The target is a DUF5067 domain-containing protein from Streptococcus.

Target sequence: MIELGKKLVKEHPEDGKQGEITLYYTGSTYTLNQQEYVVFMLVNKTTTNIDHDAEFKLNWSYDGQSIYQNQLVEYSISENGKLPTQSATIFLLPLTSEQSSIVEKISDETKMSLSITDIMMK

Starting nanobody (VHH), numbered sequentially rather than by an antibody scheme: QVQLVESGGGLVQPGGSLRLSCAASGFTYKHLFETWVRQAPGKGPEWIATILRLGTTFYADSTKGRFTISRDNAKNTLYLQMTSLKPEDTALYYCARHVLSATGPQPVEYRGPGTQVTVSS

Modelled complex:
Amino acid sequence: MIELGKKLVKEHPEDGKQGEITLYYTGSTYTLNQQEYVVFMLVNKTTTNIDHDAEFKLNWSYDGQSIYQNQLVEYSISENGKLPTQSATIFLLPLTSEQSSIVEKISDETKMSLSITDIMMK
Amino acid sequence: QVQLVESGGGLVQPGGSLRLSCAASGFTYKHLFETWVRQAPGKGPEWIATILRLGTTFYADSTKGRFTISRDNAKNTLYLQMTSLKPEDTALYYCARHVLSATGPQPVEYRGPGTQVTVSS
Repeated sequence: MIELGKKLVKEHPEDGKQGEITLYYTGSTYTLNQQEYVVFMLVNKTTTNIDHDAEFKLNWSYDGQSIYQNQLVEYSISENGKLPTQSATIFLLPLTSEQSSIVEKISDETKMSLSITDIMMK
Repeated sequence: QVQLVESGGGLVQPGGSLRLSCAASGFTYKHLFETWVRQAPGKGPEWIATILRLGTTFYADSTKGRFTISRDNAKNTLYLQMTSLKPEDTALYYCARHVLSATGPQPVEYRGPGTQVTVSS
């Protein structure tokens, strides 16, 4: 597992709470054993480590076409590792053929809507 | 053969600016993201900035908006624009490219040899 960042905030406390857990589309898909996956970057800019399995709801659309709609997603520590504050990790989700056809159209980030809700530690 | 080659380092006075370049060649897989990392003598590596394939950027708090990562896709070249340089920015700066290979889902990291930046009054 590649960690995007080490804890790099030194000697300076954060000015209030500014961080969120955010999912970013890397621009890439990945095929393994005939299953296609979208490749996300999951970023933890909160003050809390993700030290336990978690789940959340995912919404992702491009140019008005839904790819995931209220999709329940599980973040497994055993598969993905812990996610400390101020760090990021690669996160893969499977695509159906129909979802993949929408993802292939993505070229303009301003037409993309991606959000995470209902985060729950297990 | 895959290759990452950094350039643009050198000696600069405090408050100065430098633009680092990282030219990539020989890659057959699409990258996931590219990263700048620095390492000062006697210290561990320090992540500076990352850019995703679609252009989303992330920065370490330590540079406080003084550094800007960018990429020129036509030249297959990654940049780090550094301004308001301080003596504590003195380090070996290297780029890294992360890719997914056909053999597994774990990203593979490729990194260059680095370019030295020295900030001294």

All structures and binding outcomes here are computed predictions, not measurements.

## Trial 1: F58E

F58E puts a glutamate into CDR2 of the binder, replacing a phenylalanine that lies against target Y24 and M41. For the binder carrying F58E, association is predicted to be disfavored relative to the starting design, which remains the incumbent. The variant cannot be placed reliably on the target. The likely cost is the exchange of a nonpolar ring for a charge that is hard to bury beside a tyrosine and a methionine.

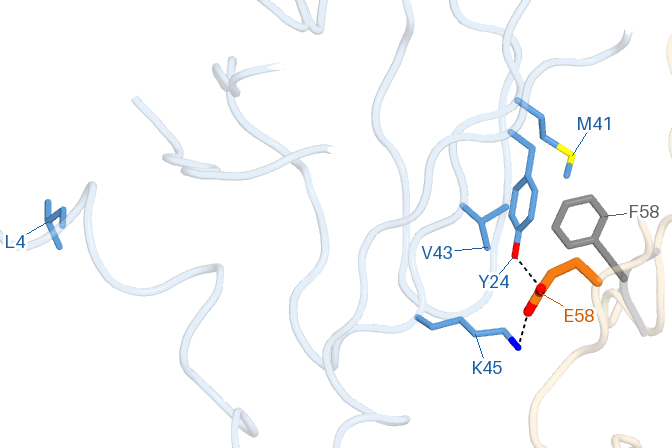
F58E near target Y24 and M41, with the old side chain in gray, the new one in orange and target residues in blue. Throughout, dashed lines are the polar contacts of just the one model drawn; the discussion ignores those that don't recur across predictions.

## Trial 2: R53V and T103D

This trial pairs R53V in CDR2 with T103D in CDR3. Binder R53 shares a backbone hydrogen bond with target T26, rests against G27, and hydrogen bonds to S28 and the G27 backbone, while binder T103 only grazes target Y30. The predicted interaction benefits, and the variant with both edits becomes the incumbent.

V53 keeps the backbone bond to T26 and the contact with G27 but gives up arginine's other hydrogen bonds. Next door, binder L54 trades its G27 contact for its own backbone bond to T26, and D103 still just brushes Y30. A β-branched valine may help CDR2 lie along the target backbone, but neither edit is tested alone, so the credit cannot be assigned.

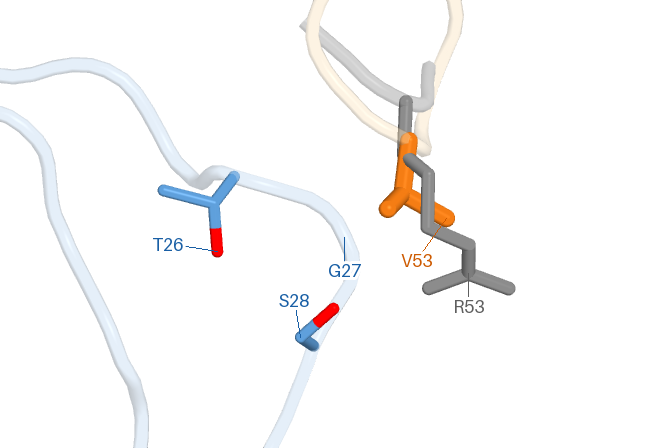
R53V beside target T26, G27 and S28.

## Trial 3: F58Y

F58Y adds a hydroxyl to the binder ring that, in the incumbent, sits against target Y24. The computed binding outlook is strongly negative, and F58 stays. There is no trustworthy pose from which to read new contacts. Since the hydroxyl is the only difference, the site plausibly lacks either room or a hydrogen-bonding partner at the tip of the ring.

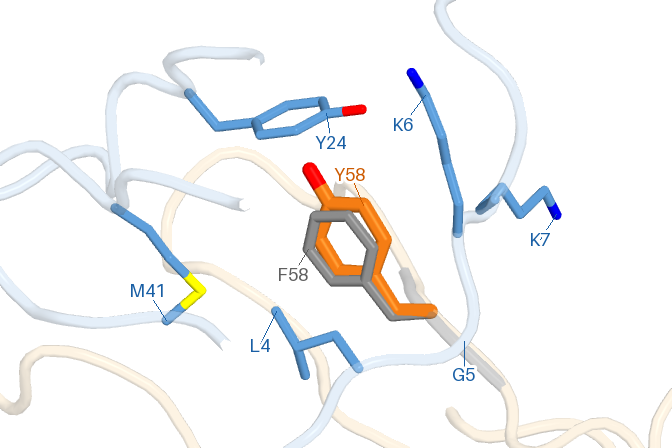
F58Y, with the variant laid onto the earlier design's pose, near target L4, Y24 and M41.

## Trial 4: V53P

V53P places a proline where the binder's valine touches target G27 and pairs, backbone to backbone, with T26. Carrying V53P, the binder is predicted to interact far more weakly than the incumbent does, so the edit is dropped. Its position on the target is uncertain. Proline has no amide hydrogen to donate and restricts the backbone angles, and either property could spoil the pairing with T26.

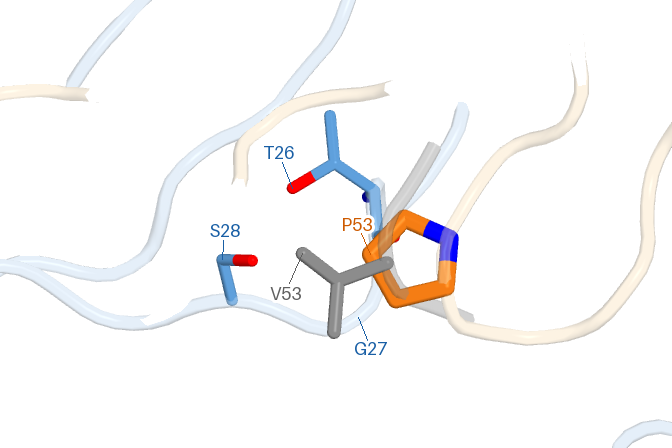
V53P next to target T26, G27 and S28.

## Trial 5: T50V

Binder T50, in CDR2, contacts target L4, and T50V swaps its hydroxyl for a methyl. If this edit is introduced, the predicted verdict for binding is impairment, so T50 is retained. The valine touches target L8 instead of L4. A nonpolar side chain beside a leucine looks reasonable, and the contacts do not explain the loss.

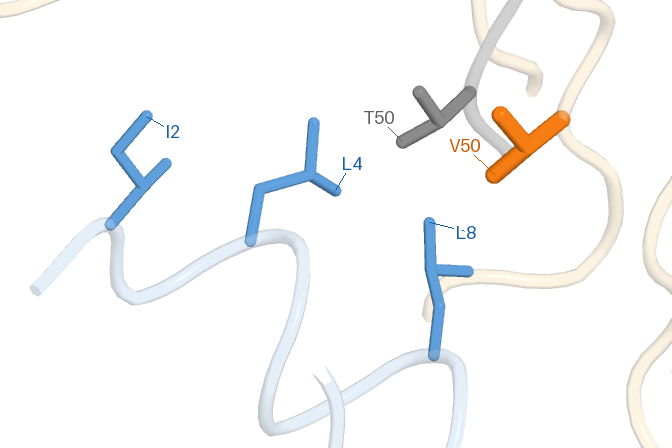
T50V with target I2, L4 and L8.

## Trial 6: T57A and Y59N

T57A and Y59N shorten the residues on either side of binder F58. T57 has no consistent partner on the target, and Y59 only skims target K7. Versus the incumbent, the variant is expected to bind about equally well, and neither edit is carried forward.

A57 stays clear of the target, while N59 lightly touches target H12. The pose moves, giving binder K64 a salt bridge to target D15 and bringing binder H98 and L54 against target L4 and G27, respectively. In exchange, L54 loses its backbone bond to target T26, and binder F33 and T50 leave target I2 and L4. These gains and losses may simply cancel.

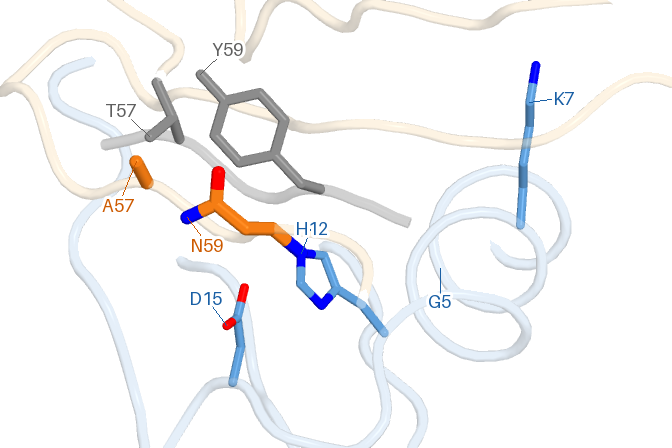
T57A and Y59N, shown with target K7, H12 and D15.

## Trial 7: P107W

P107W brings a large indole into CDR3, where the binder's proline meets I90 on a target strand. With this edit, modelled association is on par with that of the incumbent, which is kept. W107 reaches both I90 and target I2, but the binder shifts: its L54 gains target E109, while its F33 and T50 part from target I2 and L4. The added nonpolar surface may be offset by the cost of fitting such a bulky ring.

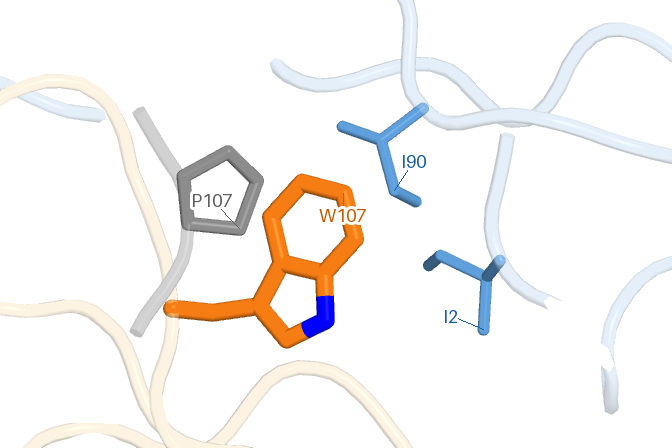
P107W beside target I2 and I90.

## Trial 8: L52F

L52F enlarges a CDR2 leucine that nestles against target T26 and M41. The computed interaction with the target suffers badly, and L52 stays. No dependable bound arrangement emerges for the variant. Both side chains are hydrophobic, so shape is the likelier problem, with a rigid ring failing to fit a space that suits leucine.

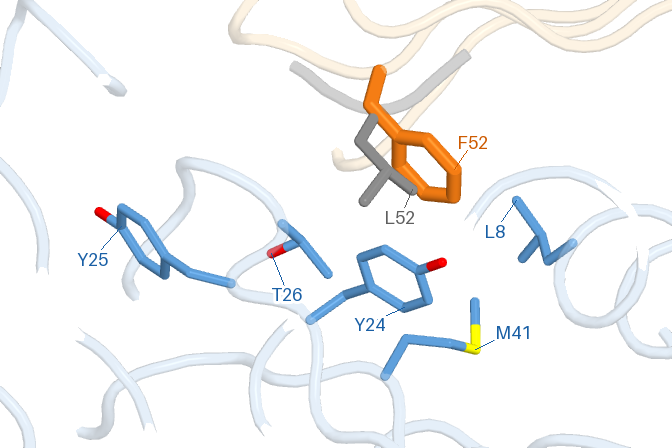
L52F near target Y24, T26 and M41.

## Trial 9: F58I

F58I replaces the binder ring on target Y24 with a branched aliphatic side chain. The predicted outlook for binding is negative, and the incumbent is unchanged.

I58 still meets Y24, though in an altered pose. Binder L52 gains Y24, binder L54 touches target G27 but loses its backbone bond to T26, and binder F33 and T50 lose target I2 and L4. Taken with the glutamate and tyrosine results, this suggests that position 58 prefers a side chain that is both flat and wholly nonpolar.

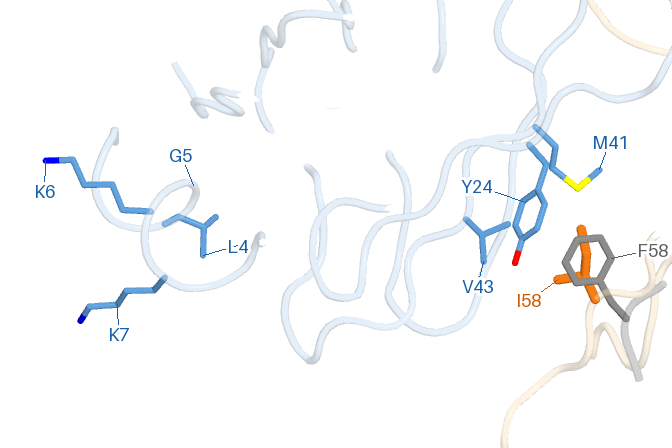
F58I with target L4, Y24, M41 and V43.

## Trial 10: L52M and G104I

L52M alters the binder leucine lying against target T26 and M41, and G104I adds a side chain to a CDR3 glycine whose backbone hydrogen bonds to target Y30. Carrying both, the binder forms a much weaker predicted interaction than the incumbent, and both are discarded.

The modelled complex is too uncertain to interpret. Methionine may fill the leucine's space poorly, or a bulky β-branched residue may distort CDR3, and the trial cannot separate these possibilities.

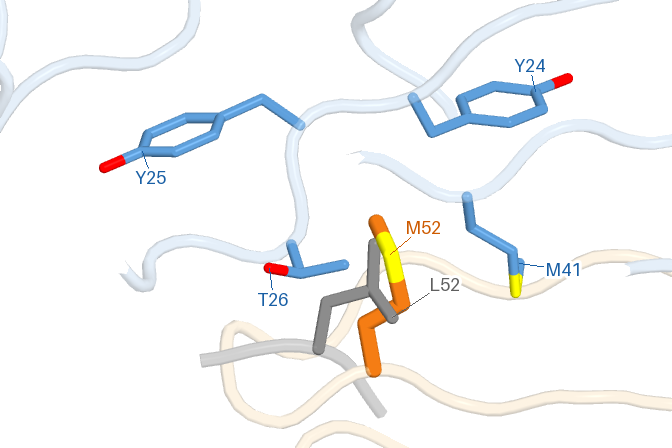
L52M near target Y24, Y25, T26 and M41.

## Trial 11: K30R

K30R keeps the positive charge at a CDR1 position that makes no persistent target contact in the incumbent. Once it is introduced, binding is expected to be impaired, so K30 remains. The arginine makes only glancing contact with target G27, S28 and T29. The binder also resettles, with its L54 reaching target E109 and its F33 and T50 leaving target I2 and L4. The same exchanges accompany the neutral P107W, so they do not account for this result.

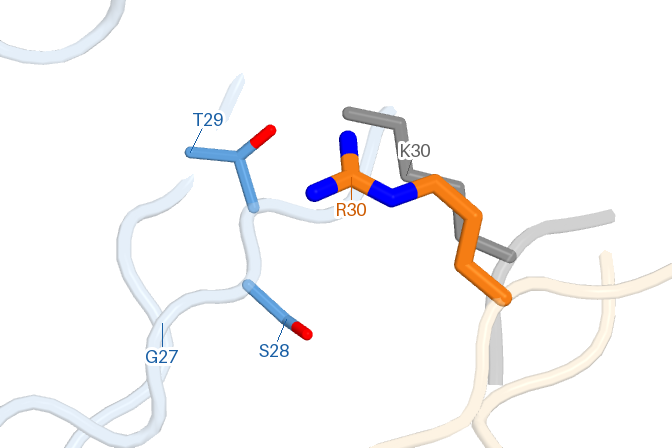
K30R alongside target G27, S28 and T29.

## Trial 12: H98S

H98S trims a CDR3 histidine that is only in marginal contact with target I2. Compared with the incumbent, the variant is predicted to bind about as well, and it is not adopted. S98 has no lasting target contact, while binder L54 picks up target E109. The histidine probably contributes little to this interface.

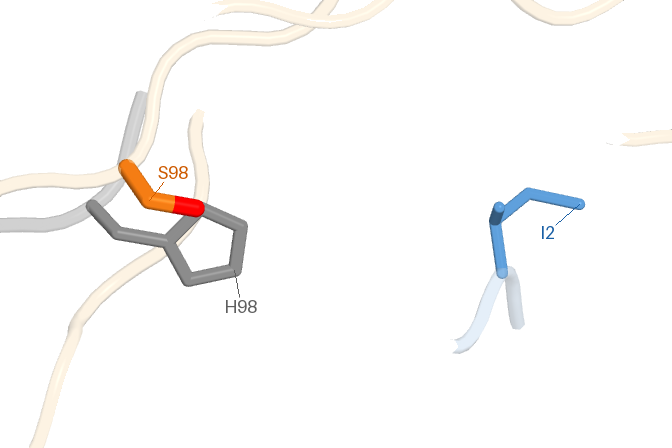
H98S and target I2.

## Trial 13: T50Y

T50Y sets a large aromatic side chain where the binder's threonine touches target L4. For this variant, computed association is disfavored relative to the incumbent, and T50 stays.

Y50 lies against target H12 and M41 and hydrogen bonds to H12. As the pose adjusts, binder F33 moves from target I2 to L8, and binder L54 gains target E109. The new contacts look attractive and offer no clear reason for the loss. Since valine also fares worse, the position may prefer something both small and polar.

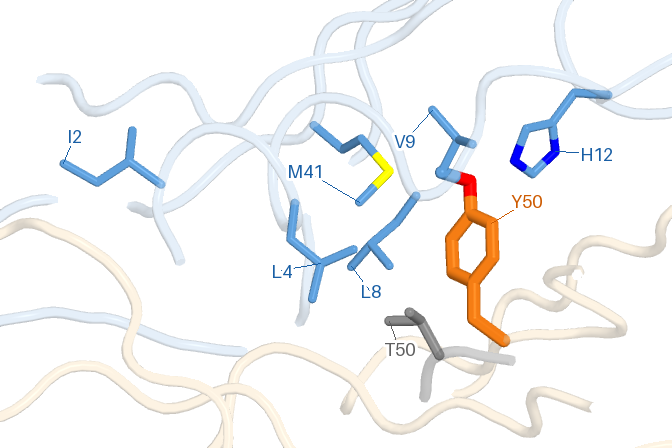
T50Y among target L4, L8, H12 and M41.

## Trial 14: P107L

P107L substitutes leucine for the CDR3 proline resting on target I90. The predicted interaction benefits greatly, and this variant, which also carries R53V and T103D, becomes the incumbent.

L107 keeps the I90 contact, and nearby binder P105 now settles against target Y30. Binder F33 and T50 lose target I2 and L4, so those pairings appear dispensable. Leucine may fit the aliphatic I90 well while letting CDR3 relax toward Y30. Removing proline cannot be the whole explanation, because tryptophan does that without a gain.

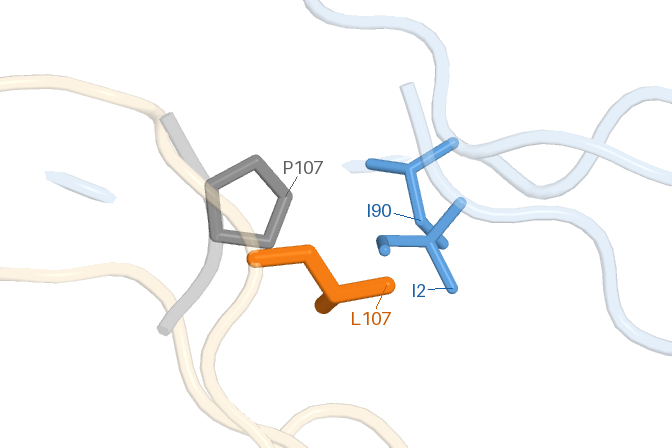
P107L beside target I2 and I90.

## Trial 15: L32V

L32V shortens the binder's CDR1 leucine, which touches the target strand residues V39 and I90. The modelled binding outlook is positive, and the edit joins the incumbent. V32 keeps V39 and contacts target T26 in place of I90. With binder L107 already covering I90, a more compact residue may sit more comfortably here, although L32V is never tested without P107L.

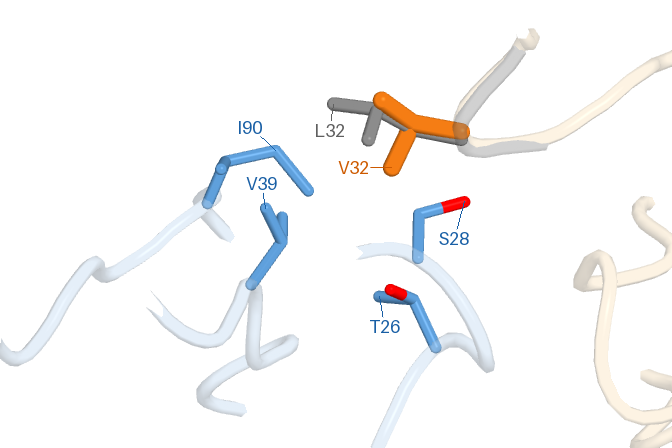
Binder edit L32V with target T26, V39 and I90.

## Trial 16: G104S

G104S gives a small polar side chain to the binder glycine whose backbone bonds to target Y30. Carrying G104S, the binder forms a predicted interaction that roughly matches the incumbent's, so glycine stays. S104 preserves the hydrogen bond, which suggests that this contact does not strictly require glycine. Whether a larger residue fits is unresolved, since G104I appears only together with L52M.

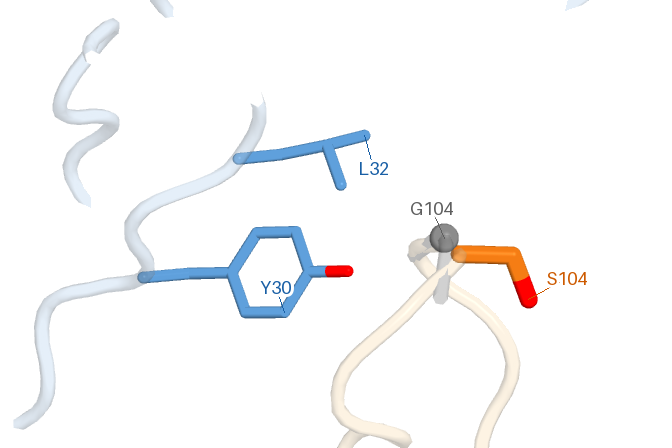
G104S near the target's Y30 and L32.

## The resulting design

The best design overall carries L32V, R53V, T103D and P107L. It is predicted to bind far better than the starting nanobody, and its interface is modelled with confidence.

Final sequence: QVQLVESGGGLVQPGGSLRLSCAASGFTYKHVFETWVRQAPGKGPEWIATILVLGTTFYADSTKGRFTISRDNAKNTLYLQMTSLKPEDTALYYCARHVLSADGPQLVEYRGPGTQVTVSS

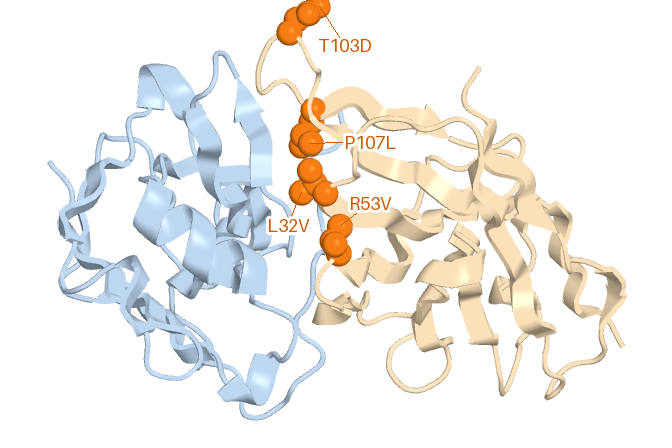
The whole final complex, with the target in pale blue, the binder in pale orange and the side chains that differ from the start as orange spheres.

## What the target wants

The predictions favor a binder that covers the nonpolar surface of target Y24, V39, M41 and I90 with closely fitting side chains. On the binder, that means phenylalanine at 58, leucine at 52, a compact valine at 32 and leucine at 107, the single edit with the largest predicted gain. Binder F33 and framework W47 extend the cover to target L4 and L8, though neither is varied.

Backbone hydrogen bonds border this patch. Binder V53 and L54 pair with target T26, and binder K30 and H31 bond to target G27 and S28. Target Y30 is held by the backbones of binder S101 and G104 and flanked by binder L100 and P105. The predictions favor keeping these backbones available, with valine suiting position 53 and either glycine or serine serving at 104.

They disfavor proline at 53, phenylalanine at 52, valine or tyrosine in place of T50, arginine at 30, and every replacement tried at 58, even tyrosine. Edits at 57, 59 and 98 make little difference. Extra contacts from bulkier residues, as with P107W and T50Y, bring no predicted gain, so this target appears to reward fit more than size.